Student: The target is the bacterial HigA-family addiction module antidote protein: MSLRDPTRRPTHPGAVLREDVFPELGMTQTEFAKRLLVSRLTVSELLHEKRGLSTELAARIARLTNTTPQSWLRMQEALDLWRVHQNRQQLAQIKPLAVAG

The starting nanobody is: QVQLVESGGSLVQPGGSLRLSCAASGRTSNLEIMGWFRQAPGKEREFVAAIYFLLNKTNYADSAKGRFTLSRDNTKNTVYLQMNSLKPDDTAVYYCAAIDIYRRGVGPDYFDYWGQGTQVTVSS

Modelled complex:
Amino acid sequence: MSLRDPTRRPTHPGAVLREDVFPELGMTQTEFAKRLLVSRLTVSELLHEKRGLSTELAARIARLTNTTPQSWLRMQEALDLWRVHQNRQQLAQIKPLAVAG
Amino acid sequence: QVQLVESGGSLVQPGGSLRLSCAASGRTSNLEIMGWFRQAPGKEREFVAAIYFLLNKTNYADSAKGRFTLSRDNTKNTVYLQMNSLKPDDTAVYYCAAIDIYRRGVGPDYFDYWGQGTQVTVSS
């Protein structure tokens, strides 16, 4: 029996980086950005959940952290789909195609 | 679709040890978290331990720290909960739980897949 609450906002990948990765790295946001070859602003916006993960940024993070980009992208996809479902009235205006056979 | 099957629950004496297993089958290649919850009669289902595959980290409830060890067999999609120094308060149905999207949190409302449970009883 599933107890999952589908209305709960999924985890933003930036929260994982901020709360679960960064405390163990012992490096600044500036150094993290340098190693990722991205701007400090990109890292700051990600850690404050102001920016989502692109495929490229997920790949860079996965490379640096010895993780897989697919795990990071699945988090982002779940969040994006959840945001779309918060606007379900707009989706309801789209009628499914009838199956012609 | 992922199926979870627990095993290893039994009756043990206080101070004893028990090893629970949870085998995952189906579309398991994308699993991100597997772990254990428990539910005693009249109580809410509570977190025991989970392994987070993305960062290869294990998290334990305070009641489990120092007594329980969660481990994983990477080749069999199986996690094990080694429970030592068992107390009567550990008596519960133990449930395996999993999800294929990494999430922060330890509440049961973060997990999609659940086993049927295995009974652990600690009494003299």

Tutor: All structures and binding changes here are computed predictions, not experimental observations.

Student: What do the nanobody mutations L54Y, K57L and R104V do? L54 rests on target T67 and W72, while K57 and R104 form salt bridges with target E24 and D20.

Tutor: The modelled interaction gets far weaker. No reliable pose emerges, but losing both bridges may contribute.

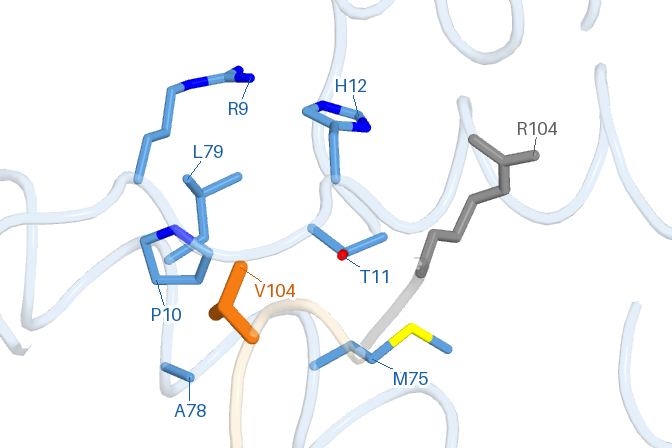
R104V overlaid on the template's pose near target T11 and M75, with the old side chain gray, the new orange and target residues blue. Dashes in these pictures mark polar contacts in a single prediction; some don't hold up in repeat predictions, and the text doesn't count them.

Student: What about E32H, K57N and D100W? E32 and D100 bond with target R74, and K57 with target E24.

Tutor: Predicted binding drops sharply, leaving the placement uncertain. Removing two acids near an arginine could be costly.

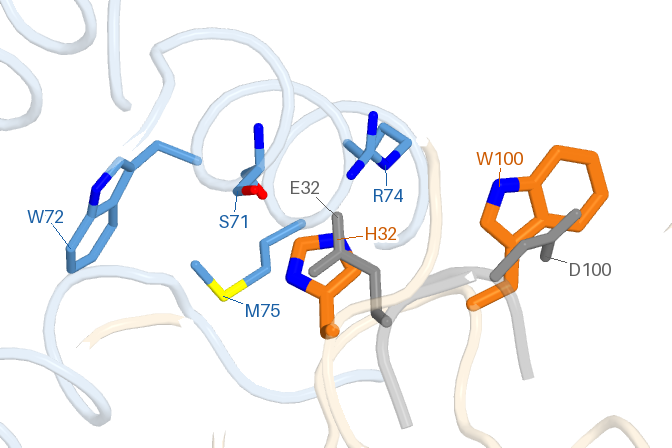
E32H and D100W near target S71 and R74.

Student: And N30S, D100L and R104V? N30 and D100 hydrogen-bond to target R74; R104 reaches from target T11 to D20.

Tutor: This variant is much weaker in the model. S30 still touches target R74, L100 makes no lasting contact, and V104 keeps only target E19. Valine probably lacks the necessary length and charge.

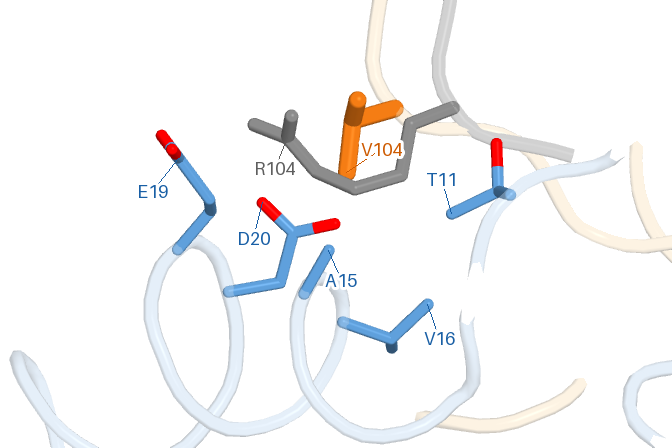
R104V near target T11, E19 and D20.

Student: How do I99W, Y110Q and F111D fare? Y110 hydrogen-bonds to target R8, while I99 and F111 graze the target's N-terminal segment.

Tutor: The computed interaction weakens greatly. Without a dependable pose, contacts cannot explain why.

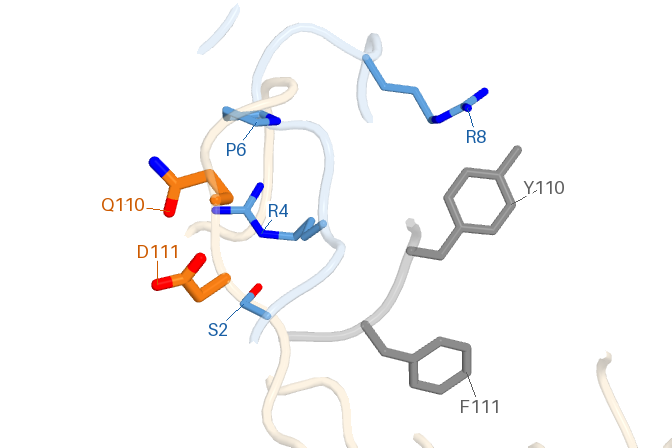
Y110Q and F111D overlaid on the template's pose near target R4 and R8.

Student: Consider Y102F, R104N and F111Y. Both Y102 and R104 bond with target D20, and F111 brushes target L3.

Tutor: Expected binding is far weaker, with no trustworthy pose. Losing the hydroxyl and positive charge facing that aspartate is a plausible cause.

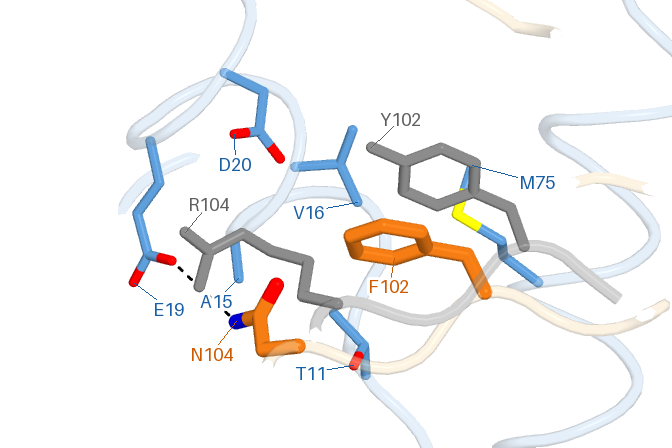
R104N and Y102F near target V16, D20 and M75.

Student: What of N30R and E32L? Both old residues bond with target R74, and E32 also with target S71.

Tutor: They greatly weaken the modelled interaction. The pose is unresolved, but adding a positive charge while removing an acid may repel target R74.

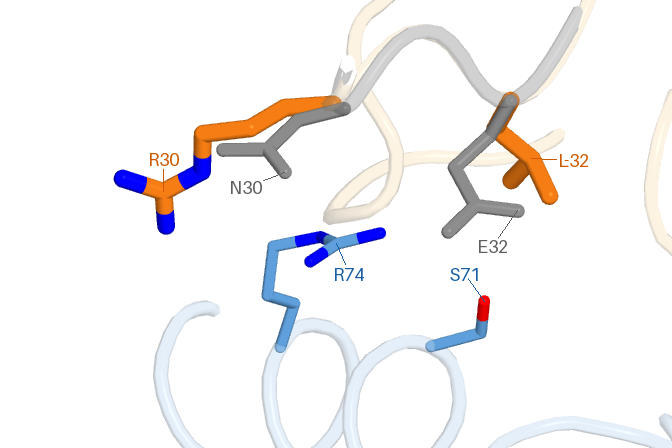
N30R and E32L overlaid on the template's pose near target S71 and R74.

Student: Next come R103Y, G105D and G107R. R103 sits near target R4, and neither glycine makes steady contact.

Tutor: The modelled interaction gets stronger, making this the template. Y103 lies against target R8 and P10, and binder Y102 gains a backbone hydrogen bond with target T11. D105 and R107 find no steady partner, so replacing repulsion with ring packing may explain the gain, though R103Y is not isolated.

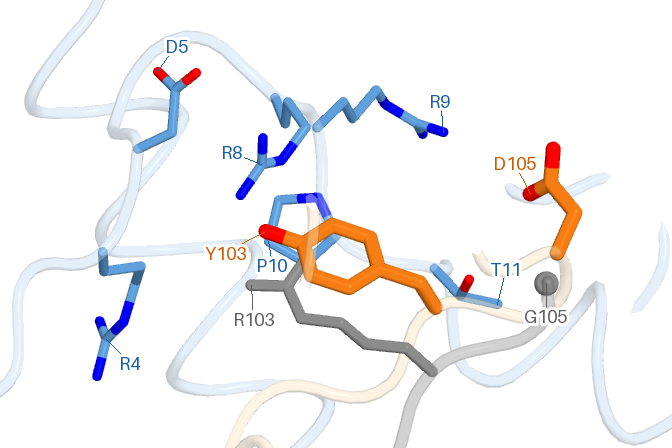
R103Y and G105D near target R4, R8 and P10.

Student: And Y52W with Y110Q? Y52 has no lasting contact, while Y110 leans on target R8.

Tutor: Predicted binding strengthens, and both carry forward. Q110 hydrogen-bonds to target R8, and W52 remains unengaged. Binder I99 and Y103 now engage target R4, so the benefit may be indirect.

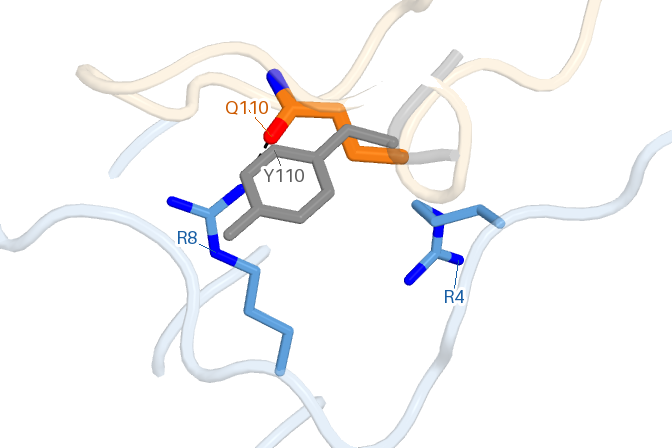
Y110Q near target R4 and R8.

Student: What happens with Y103R and Q110Y? Y103 touches target R4, R8 and P10, and Q110 bonds to target R8.

Tutor: The computed interaction becomes much weaker. Y110 rests against target R8, but R103 only skims target R9 to T11. Arginine probably suits this positive stretch poorly.

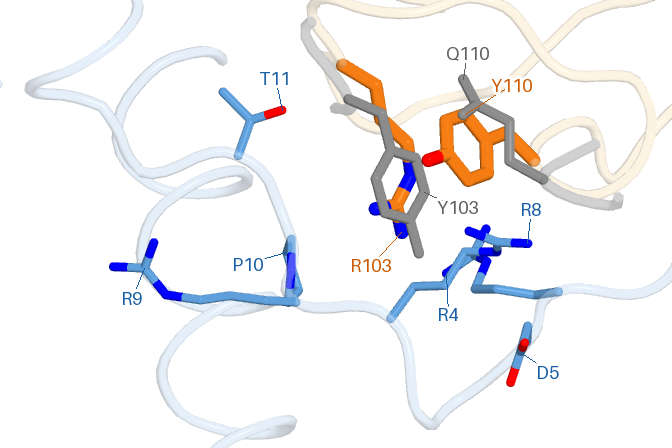
Y103R and Q110Y near target R4, R8 and P10.

Student: How about R107Y, D109L and F111Y? R107 now touches target R8, D109 shares a backbone hydrogen bond with target D5, and F111 grazes target L3.

Tutor: Modelled binding falls steeply. None of the new residues holds a contact, suggesting this part of the loop loses its anchoring.

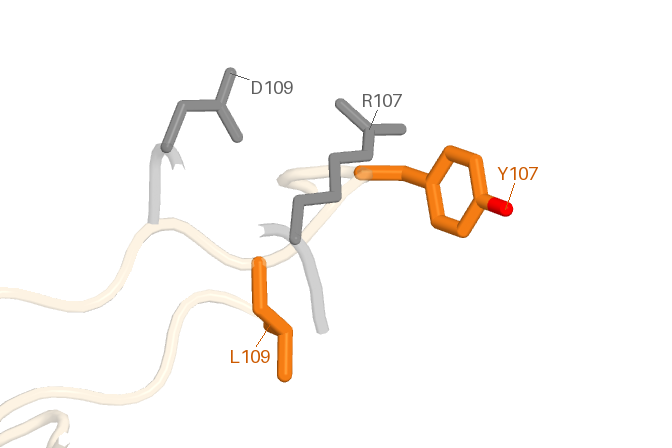
D109L and R107Y, with the template overlaid on the new pose and no target residue close enough to draw.

Student: Take Y102G, R104W and D112N. Y102 contacts target T11, V16 and M75; R104 and D112 form salt bridges with target D20 and R4.

Tutor: A far weaker interaction is predicted, with no reliable placement. Removing a packed ring and two charge pairs probably costs too much.

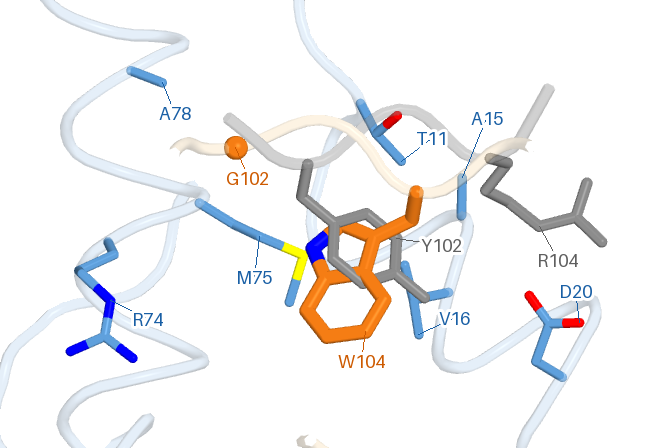
R104W and Y102G near target T11, D20 and M75.

Student: And N30S, R104T and D109E? N30 bonds with target R74, R104 with target T11 and D20, and D109 with target D5.

Tutor: The modelled interaction gets weaker. T104 bonds to target T11 but loses the helix contacts, while S30 and E109 scarcely reach the target. Any of these losses could matter.

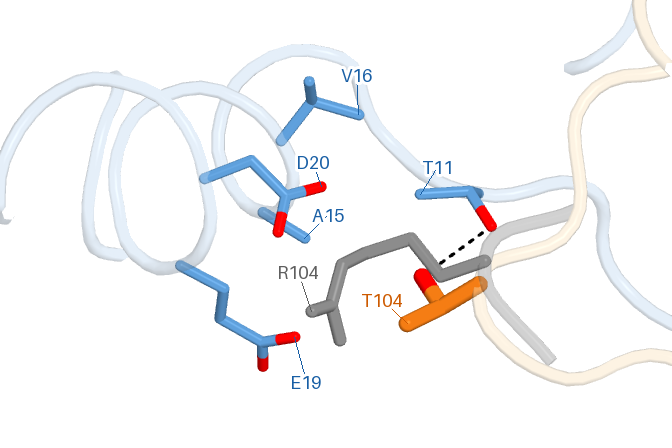
R104T near target T11 and D20.

Student: What do I99S, R107G and Q110Y do? I99 touches target R4; R107 and Q110 contact target R8.

Tutor: They strengthen predicted binding, and this becomes the template. Y110 both packs and hydrogen-bonds with target R8, which gains a salt bridge to binder D109. S99 only brushes target R4, and G107 has no steady contact. Removing a positive charge beside target R8 may help.

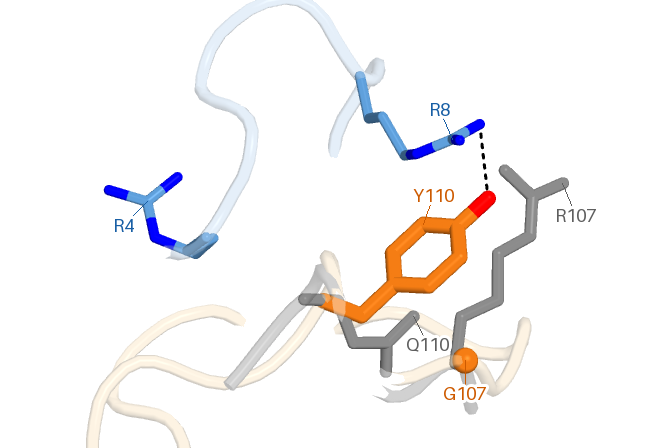
Q110Y and R107G near target R4 and R8.

Student: What about I101Q and Y103Q? I101 meets target R4, P10 and A78, while Y103 covers target R4 and R8 to P10.

Tutor: Computed binding is much weaker. Q101 keeps the same neighbours, but Q103 touches only target P10 and T11, and binder Y102 loses its backbone bond. Glutamine apparently cannot replace the ring's broad surface, though Q101's polarity could also hurt.

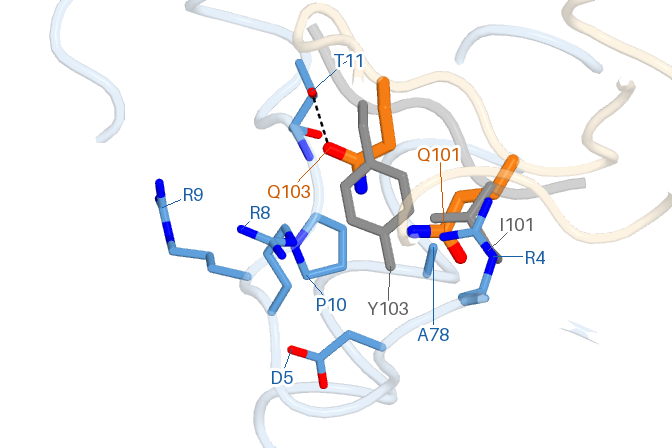
Y103Q and I101Q near target R4, P10 and A78.

Student: Consider N30Y, L54I and Y103R. N30 touches target R74, L54 target T67 and W72, and Y103 the target's arginine-rich stretch.

Tutor: The modelled interaction weakens sharply. Y30 loses contact, I54 trades target W72 for S71, and R103 sits near target R4, where repulsion is likely.

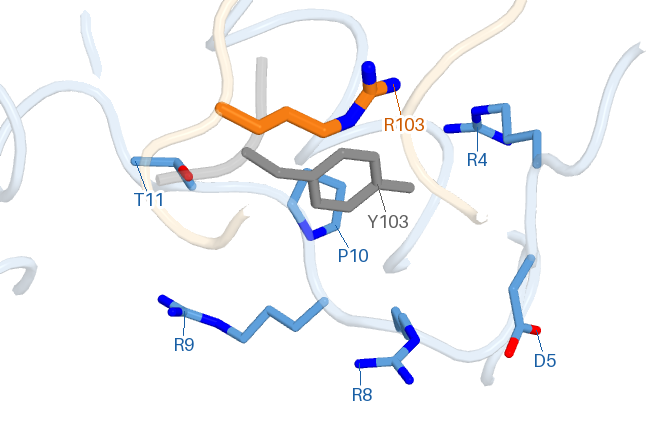
Y103R near target R4, R8 and P10.

Student: And Y103D, R104I and F111Y? Y103 covers that same stretch, R104 pairs with target D20, and F111 skims target S2 to R4.

Tutor: Predicted binding becomes far weaker. D103 bonds to target T11 instead of the arginines, I104 keeps some packing but no salt bridge, and Y111 stays marginal. Losing the ring and the bridge probably outweighs the new bonds.

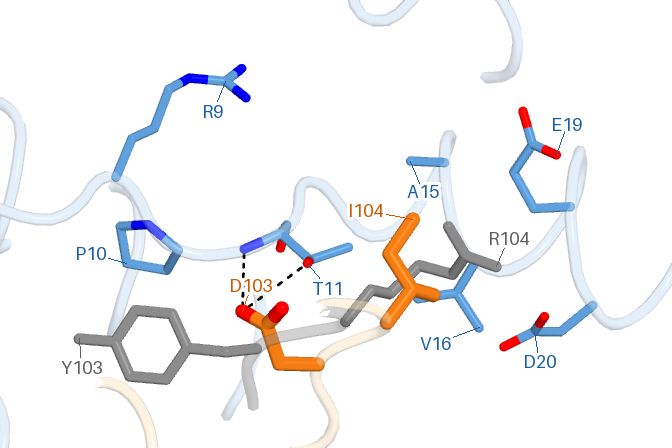
R104I and Y103D near target T11, E19 and D20.

Student: How do N30L, L55M and F111W fare? N30 touches target R74, L55 target D20 and V21, and F111 grazes target S2 to R4.

Tutor: The computed interaction weakens. L30 and W111 make only glancing contact, M55 keeps just target V21, and binder Y102 loses its backbone bond, suggesting a shifted fit.

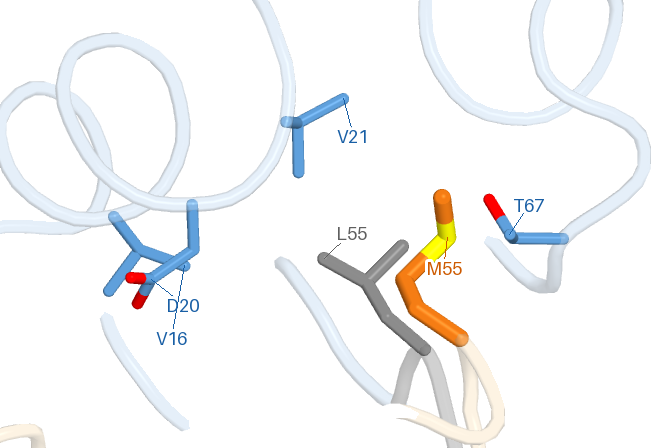
L55M near target D20 and V21.

Student: Which design is best overall?

Tutor: The template carrying Y52W, I99S, R103Y and G105D, with positions 107 and 110 back to their starting residues. Its interface is confidently modelled, and predicted binding is far stronger than at the start: QVQLVESGGSLVQPGGSLRLSCAASGRTSNLEIMGWFRQAPGKEREFVAAIWFLLNKTNYADSAKGRFTLSRDNTKNTVYLQMNSLKPDDTAVYYCAASDIYYRDVGPDYFDYWGQGTQVTVSS

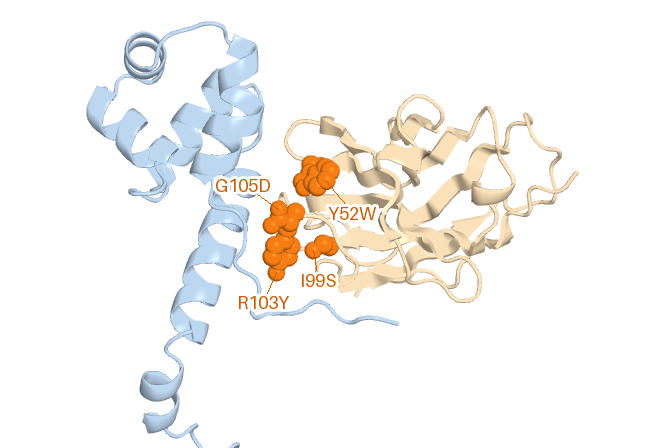
The final complex, with the target pale blue, the binder pale orange and changed side chains as orange spheres.

Student: What does this target want from a binder?

Tutor: Mutations came in groups, so individual roles are inferred, but the predictions favor an interface carried by CDR3. They favor tyrosines at binder 103 and 110 and aspartates at 109 and 112 against target R4 and R8. Binder 104 is best left as arginine, reaching target D20, beside hydrophobic I101 and aromatic Y102, whose backbone pairs with target T11.

Around that core, they favor keeping binder N30 and E32 by target R74, leucines at 54 and 55 for packing, and K57 near the target's acidic helix. They argue against positive charge at binder 103 or 107, uncharged replacements at 104, and stripping away the acids that face the target's arginines.